Student: The target is a plasmid stabilization system protein from Conexibacter: MPEIRVAAAAAEDLRELILTHELPPDTPQRVAGRLSPLRRFPKLGPALDGRWAGTRYVLGPWSWLVIVYEYDASADVVTVLTMRDARRVDAPTSS

The starting binder is a nanobody: QVQLQESGGGLVQAGSSLRLACAATGSISSIDQMGWYRQAPGKQRGMVAIIQKDGGTFYADSVKGRFTISRDNAKNTVYLQMNSLKPEDTATYYCHANSVSSSGDGLYSSDYWGQGTQVTVSS

Structure prediction before any mutation:
Amino acid sequence: MPEIRVAAAAAEDLRELILTHELPPDTPQRVAGRLSPLRRFPKLGPALDGRWAGTRYVLGPWSWLVIVYEYDASADVVTVLTMRDARRVDAPTSS
Amino acid sequence: QVQLQESGGGLVQAGSSLRLACAATGSISSIDQMGWYRQAPGKQRGMVAIIQKDGGTFYADSVKGRFTISRDNAKNTVYLQMNSLKPEDTATYYCHANSVSSSGDGLYSSDYWGQGTQVTVSS
């Protein structure tokens, strides 16, 4: 049964998103719920490509929240690497 | 752009079956996965079943063994076969599709929702 680890950068990403997006106080519990299936199916998340090759993703409690992880099959460890607001940027405003 | 159109909902008695369909049109070649979510009044929208581009499937524990998700690639349509329906399955069922693309270090999700179809299971 795989171990799930959360990198410090991913925990910080989540904390920042909670503040900037005014997310509910139970957001960490909701995120944990989206990660729990990886204990049984560590390859559940679709694979990413490009500079993200070797990683996978699951969507968070909201589909704009992308949770990026890797699975090390030899150690049987899932590591959550980062959490991103993956919405497309609207037309740019002047700086 | 992707449009999703659900069909197949209705009012049935407990123990009956229904088959939901979700037809996808538009830029469907980029979709990583499709699935069904449901929402009963006063509850949050929850996942029911997902089918991935490679054919992998995942089910909520509450529907395992009763519901089957499938895909017809020729019709760009995803189905949810719902057997042994219970009153607890009463909800609006939404079709969902999503993808994540990368550009440099950026990640960009696209997600699409149907308008929903009502399933009501009476005892």
């Amino acid at each position: 049964m795989p171990e799930i680890r959360v990198a410090a950068a991913a925990a910080e990403d989540l904390r920042e998103l909670i503040l900037t997006h005014e997310l509910p106080p139970d957001t960490p519990q909701r995120v944990a719920g989206r990660l729990s299936p990886l204990r049984r199916f560590p390859k559940l998340g679709p694979a990413l490509d490009g500079r993200w090759a070797g990683t996978r993703y699951v969507l968070g409690p909201w589909s704009w929240l992308v949770i990026v992880y890797e699975y090390d099959a030899s150690a049987d460890v899932v590591t959550v690497l980062t959490m991103r607001d993956a919405r497309r940027v609207d037309a740019p405003t002047s700086s | 752009q992707v449009q999703l159109q659900e069909s197949g909902g209705g009012l049935v008695q407990a123990g009956s079956s229904l088959r939901l369909a979700c037809a996808a049109t538009g830029s469907i070649s980029s979709i990583d996965q499709m699935g069904w979510y449901r929402q009963a009044p006063g509850k949050q929208r929850g996942m029911v079943a997902i089918i991935q581009k490679d054919g992998g499937t995942f089910y909520a524990d509450s529907v395992k063994g009763r519901f089957t998700i499938s895909r017809d690639n020729a019709k760009n349509t995803v189905y949810l076969q719902m057997n042994s329906l219970k009153p607890e399955d009463t909800a609006t069922y939404y079709c969902h599709a999503n993808s994540v693309s990368s550009s440099g270090d950026g990640l960009y999700s696209s997600d699409y929702w149907g308008q929903g179809t009502q399933v009501t299971v009476s005892s």

Where do they meet?

Tutor: Numbering each chain sequentially, binder CDR1 and CDR2 lie against target Leu44, Pro46 and Tyr57. CDR3 covers target Leu48, Trp52 and Leu59 and reaches the arginine-rich stretch from Arg84 to Arg88. All structures and effects on binding here are computed predictions, not measurements.

Student: Does D32N gain or lose affinity?

Tutor: Neither, by prediction. In CDR1, asparagine keeps aspartate's packing against target Pro46 and Tyr57 and its hydrogen bond to Tyr57, so the charge seems dispensable. The starting design remains our reference, the best so far, on which each mutant is built.

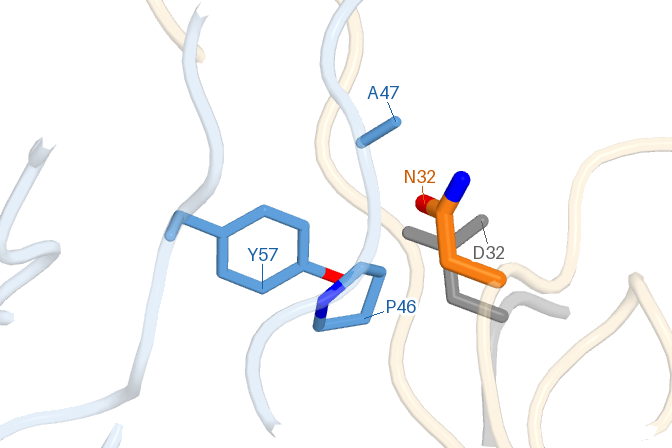
D32N beside target Pro46, Ala47 and Tyr57, with the old side chain gray, the new one orange and target residues blue. Here and below, any dashes link polar atoms that lie close in one sampled model; the text goes by what most predictions agree on, which may be fewer bonds.

Student: Does S99D make a weaker binder?

Tutor: Not weaker, just equivalent in the prediction. Ser99 in CDR3 only grazes target Tyr57, and aspartate finds no lasting partner. The binder docks differently, but the reference stays.

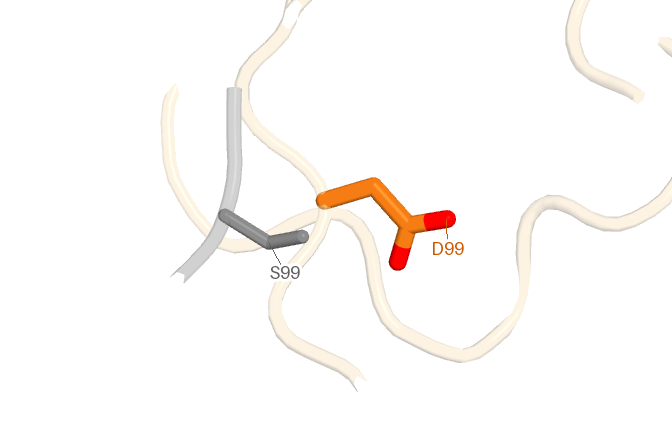
S99D, with the old binder overlaid on the new pose.

Student: Would S109A tighten or loosen the grip?

Tutor: It is predicted to tighten it, and becomes the reference. This CDR3 residue gives up a hydrogen bond to the backbone of target Ser63 but keeps its backbone pairing with target Ala86. Perhaps burying the hydroxyl costs more than its bond repays.

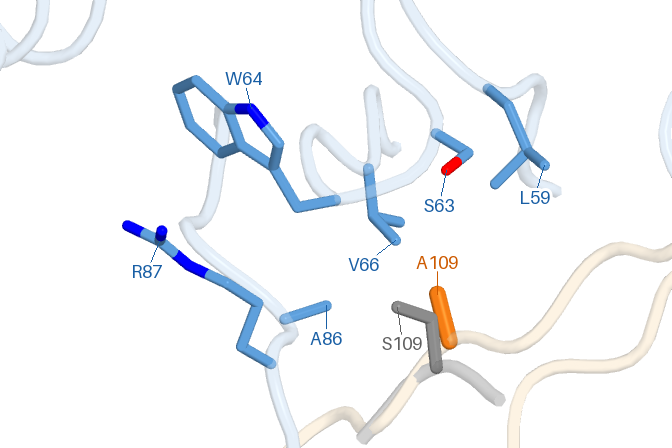
S109A among target Leu59, Ser63, Val66 and Ala86.

Student: Does G104F improve, impair or maintain binding?

Tutor: It is expected to impair it severely. Gly104 in CDR3 brushes target Arg51 and Trp52; phenylalanine brushes only Arg51. The pose shifts, and binder Ser102, Asp105 and Leu107 lose contacts with target Asp49, Arg84 and Leu48, respectively. The loop may need glycine's flexibility.

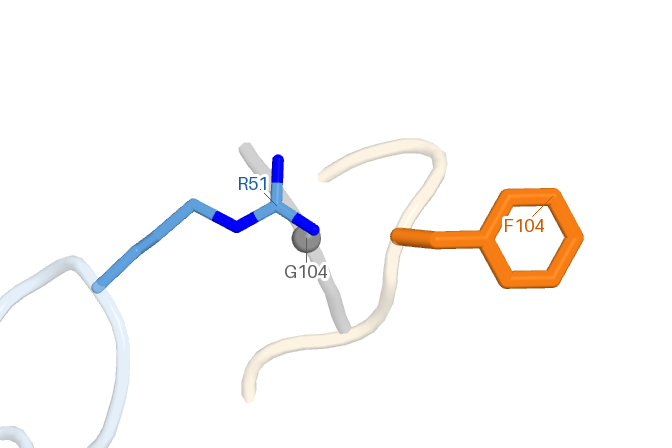
G104F beside target Arg51.

Student: What does V100W/A109W do to complex formation?

Tutor: It is predicted to be strongly disfavoured. Binder Val100 normally nestles against target Leu48 and Tyr57, with a backbone hydrogen bond to the latter, while binder Ala109 pairs with target Ala86. Two tryptophans may be too bulky, but the mutant cannot be placed reliably, and neither can be blamed alone.

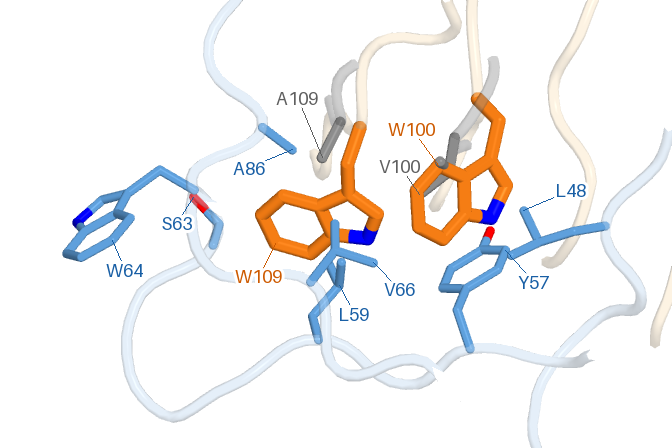
V100W/A109W overlaid on the earlier pose, near target Leu48, Tyr57 and Ala86.

Student: Against the reference, does G104L/Y108H improve binding?

Tutor: No, predicted binding declines. The binder sits differently, neither new CDR3 residue holds a contact, and binder Tyr108's packing against target Arg88 is gone. Either mutation could be responsible.

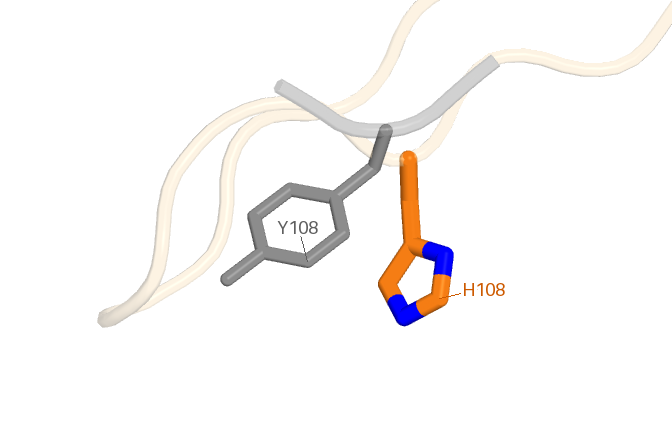
Y108H, with the old binder overlaid on the new pose.

Student: Does Q52P/S101G gain or lose affinity?

Tutor: It loses a great deal of predicted affinity. Gln52 in CDR2 hydrogen-bonds to the backbone of target Lys43 and Leu44, and Ser101 in CDR3 to target Arg88. Proline and glycine replace none of these bonds, and the shifted pose also breaks binder Val100's bond to target Tyr57.

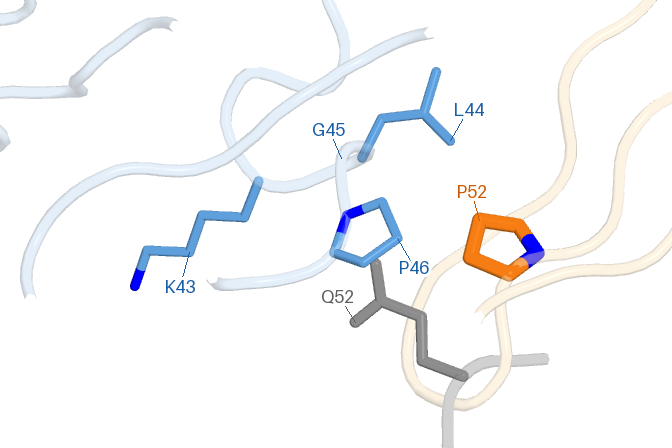
Q52P beside target Lys43, Leu44 and Pro46.

Student: Is S99V/A109V a weaker binder?

Tutor: Yes, weaker as modelled. Binder Val99 still skims target Tyr57, and Val109 adds packing to its bond with target Ala86, but binder Val100 loses its hydrogen bond. The branched side chains may nudge the loop out of place.

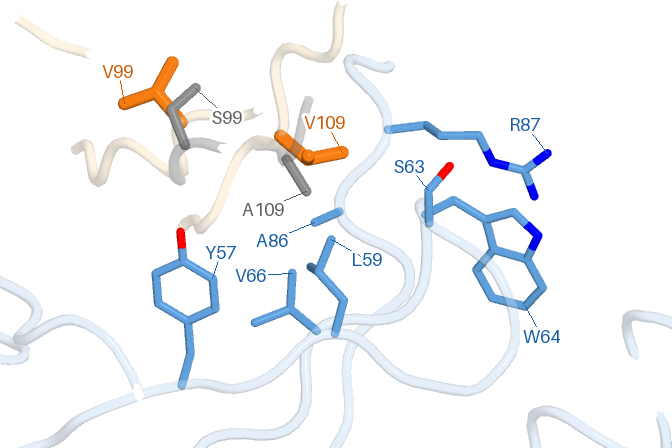
S99V/A109V near target Tyr57, Leu59 and Ala86.

Student: Would G104Y tighten or loosen the grip?

Tutor: Loosen it, the prediction says. Tyrosine finds no stable partner and the pose moves, costing binder Asn98, Asp105 and Leu107 their contacts with target Tyr57, Arg84 and Leu48. Again, a ring here seems to disturb its neighbours.

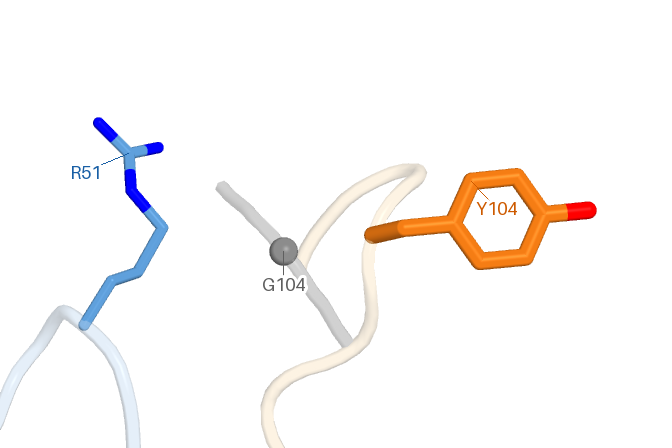
G104Y beside target Arg51.

Student: Does Q33L/G104W improve, impair or maintain binding?

Tutor: It is expected to impair it. Leu33 in CDR1 rests on target Pro46 as glutamine does, while the tryptophan holds nothing. Binder Ile50 gains target Leu44, and binder Leu107 trades target Leu48 for Val66 and Arg84. That apparently fails to offset losing the backbone bond to target Arg84 and packing against Arg88.

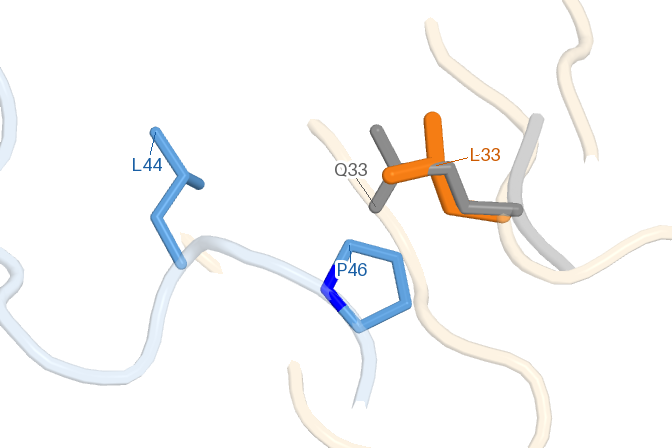
Q33L beside target Leu44 and Pro46.

Student: How does D54G/S102T affect complex formation?

Tutor: It is predicted to be disfavoured, and the contacts don't explain why. Position 54 in CDR2 has no lasting contact either way. Thr102 in CDR3 keeps serine's hydrogen bond to target Asp49 and adds packing against Trp52.

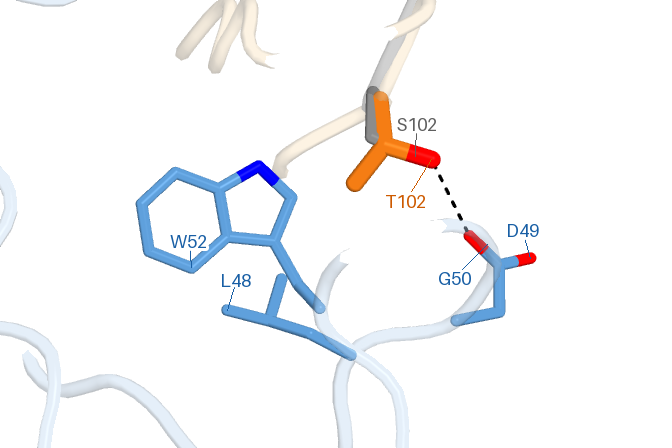
S102T near target Leu48, Asp49 and Trp52.

Student: Does S110R bind better than the reference?

Tutor: No, predicted binding is on a par. Ser110 in CDR3 hardly reaches target Arg88, and arginine engages nothing steadily. The reference still carries only S109A.

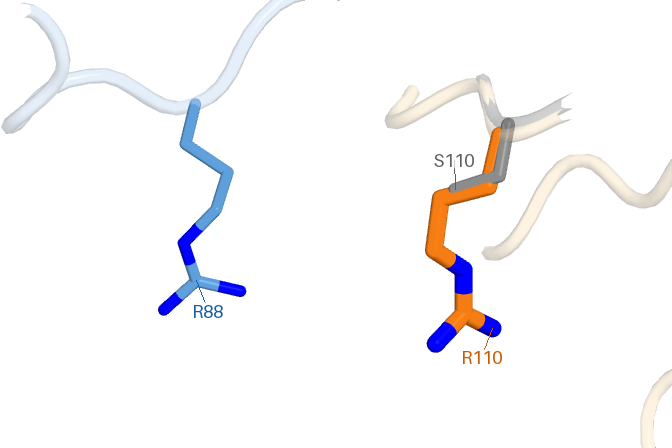
S110R beside target Arg88.

Student: Does Y108E/D111E gain or lose affinity?

Tutor: It gains predicted affinity, and both mutations join the reference. In CDR3, Glu108 lies against target Arg88 as tyrosine does, and its negative charge may suit that basic stretch. The longer Glu111 loses aspartate's hydrogen bond to target Ser63 but packs against Leu59 as well as Ser63. Their contributions can't be separated.

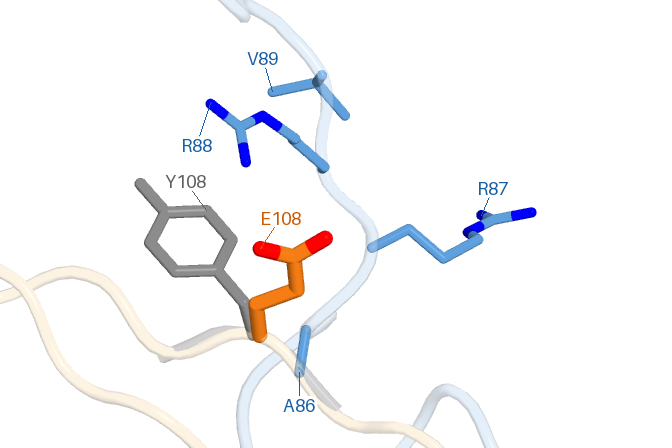
Y108E near target Arg87, Arg88 and Val89.

Student: Does S102T by itself weaken binding?

Tutor: No, it is computed to be equivalent, so it isn't kept. The hydroxyl still bonds to target Asp49, and added packing against Trp52 brings no evident benefit. This points to D54G as the earlier liability, although the reference has since changed.

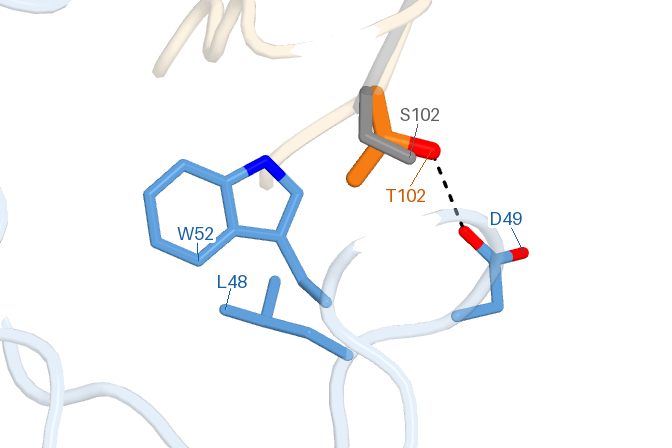
S102T beside target Leu48, Asp49 and Trp52.

Student: Would G104S tighten or loosen the grip?

Tutor: It is predicted to loosen it. Serine just brushes target Arg51, while binder Asp105 and Leu107 again lose their holds on target Arg84 and Leu48. Since even a small side chain does this, I infer that the loop needs a backbone shape that favours glycine.

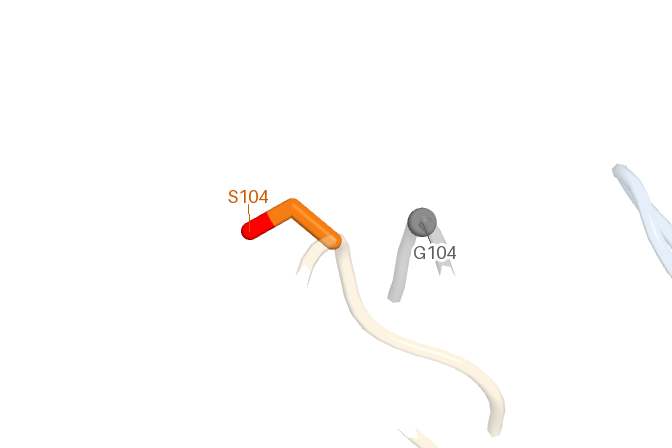
G104S in close-up.

Student: Does D32E/D105G improve, impair or maintain binding?

Tutor: It is expected to impair it greatly. Binder Glu32 keeps its packing but, perhaps being too long, loses the hydrogen bond to target Tyr57; binder Val100 loses its own too. Binder Gly105 exchanges a salt bridge to target Arg51 and a backbone bond to Arg84 for a backbone bond to Arg51. New contacts from binder Gln33 and Asn98 apparently cannot compensate.

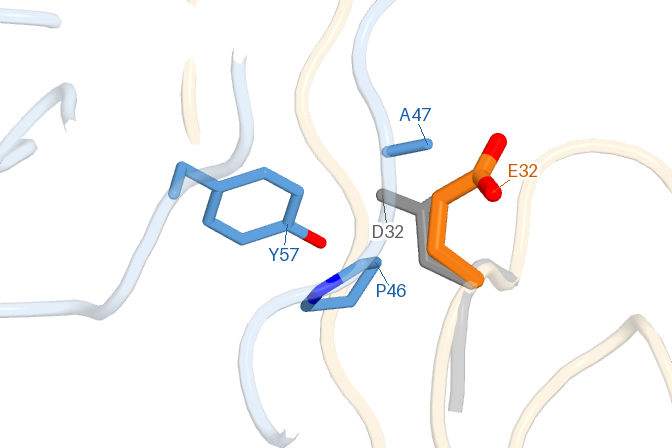
D32E beside target Pro46, Ala47 and Tyr57.

Student: What does Q33I do to complex formation?

Tutor: It is predicted to be disfavoured. Isoleucine touches target Pro46 as glutamine does, but lacks its polar amide. Farther away, binder Leu107 leaves target Leu48, though the contacts don't establish a cause.

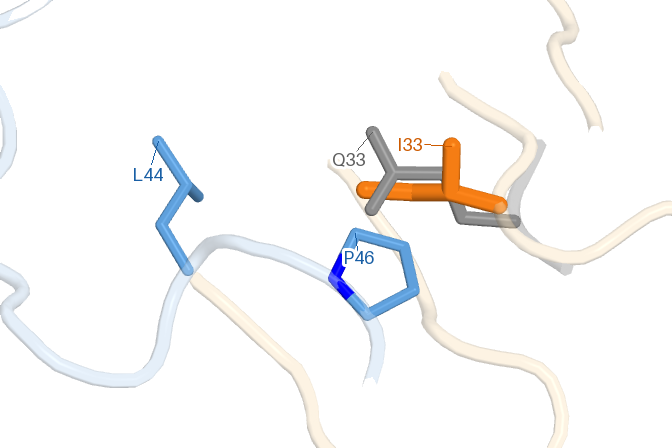
Q33I beside target Leu44 and Pro46.

Student: Does Q52L/G106R improve on the reference?

Tutor: Yes, predicted binding improves, and both mutations are kept. Binder Leu52 replaces hydrogen bonds with packing against target Leu44 and Pro46, a nonpolar patch that plausibly suits leucine. In CDR3, where glycine grazes target Trp52, Arg106 bonds to the backbone of target Arg87 and lies against Val89. Binder Gln33 also gains a bond to target Leu44's backbone, and binder Asp105 a salt bridge to target Arg84. Either mutation may drive the gain. Binder Leu107 leaves target Leu48 here too, so that contact seems expendable.

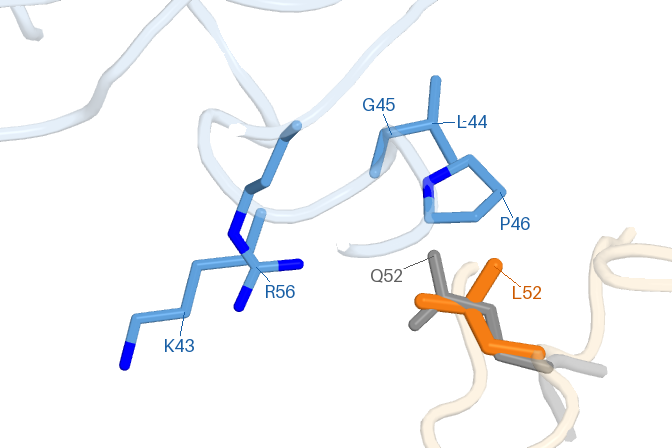
Q52L among target Lys43, Leu44, Pro46 and Arg56.

Student: Does D105S gain or lose affinity?

Tutor: Neither; predicted affinity is about the same, and the reference stays. Serine loses the salt bridge to target Arg84 but keeps the backbone hydrogen bond, suggesting that the main chain matters more here than the charge.

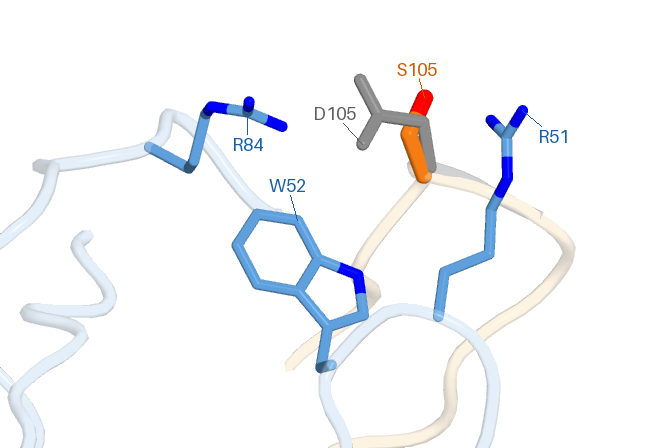
D105S near target Arg51, Trp52 and Arg84.

Student: Which design comes out best?

Tutor: Q52L/G106R/Y108E/S109A/D111E, predicted to bind far better than the start, with a confidently modelled interface: QVQLQESGGGLVQAGSSLRLACAATGSISSIDQMGWYRQAPGKQRGMVAIILKDGGTFYADSVKGRFTISRDNAKNTVYLQMNSLKPEDTATYYCHANSVSSSGDRLEASEYWGQGTQVTVSS

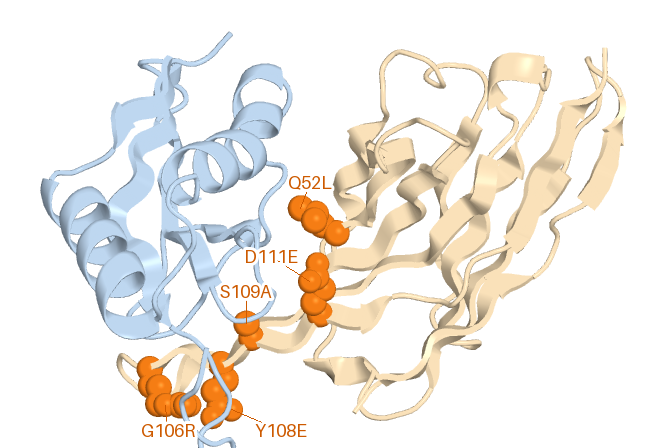
The final complex, with the target pale blue, the binder pale orange and side chains that differ from the start as orange spheres.

Student: So what does this target want from a binder?

Tutor: The predictions favour nonpolar cover for target Phe41, Leu44 and Pro46, supplied by binder Met47, Ile50, Leu52 and Phe58, with Gln33 hydrogen-bonding alongside. Target Tyr57 is best served by hydrogen bonds from a short polar residue at binder position 32, from Asn98 and from Val100's backbone.

Along target Arg84 to Val89, they favour backbone bonds from binder positions 105 and 109, with a small alanine at 109. Binder Arg106 and Glu108 fit there too, as does Glu111 against target Leu59 and Ser63, though each is supported only as half of a double mutation. Serine or threonine at binder position 102 satisfies target Asp49.

They argue against replacing binder Gly104, putting tryptophans at both 100 and 109, or disturbing the bonds to target Tyr57. An extra contact seems of little use if it displaces the loop that makes the others.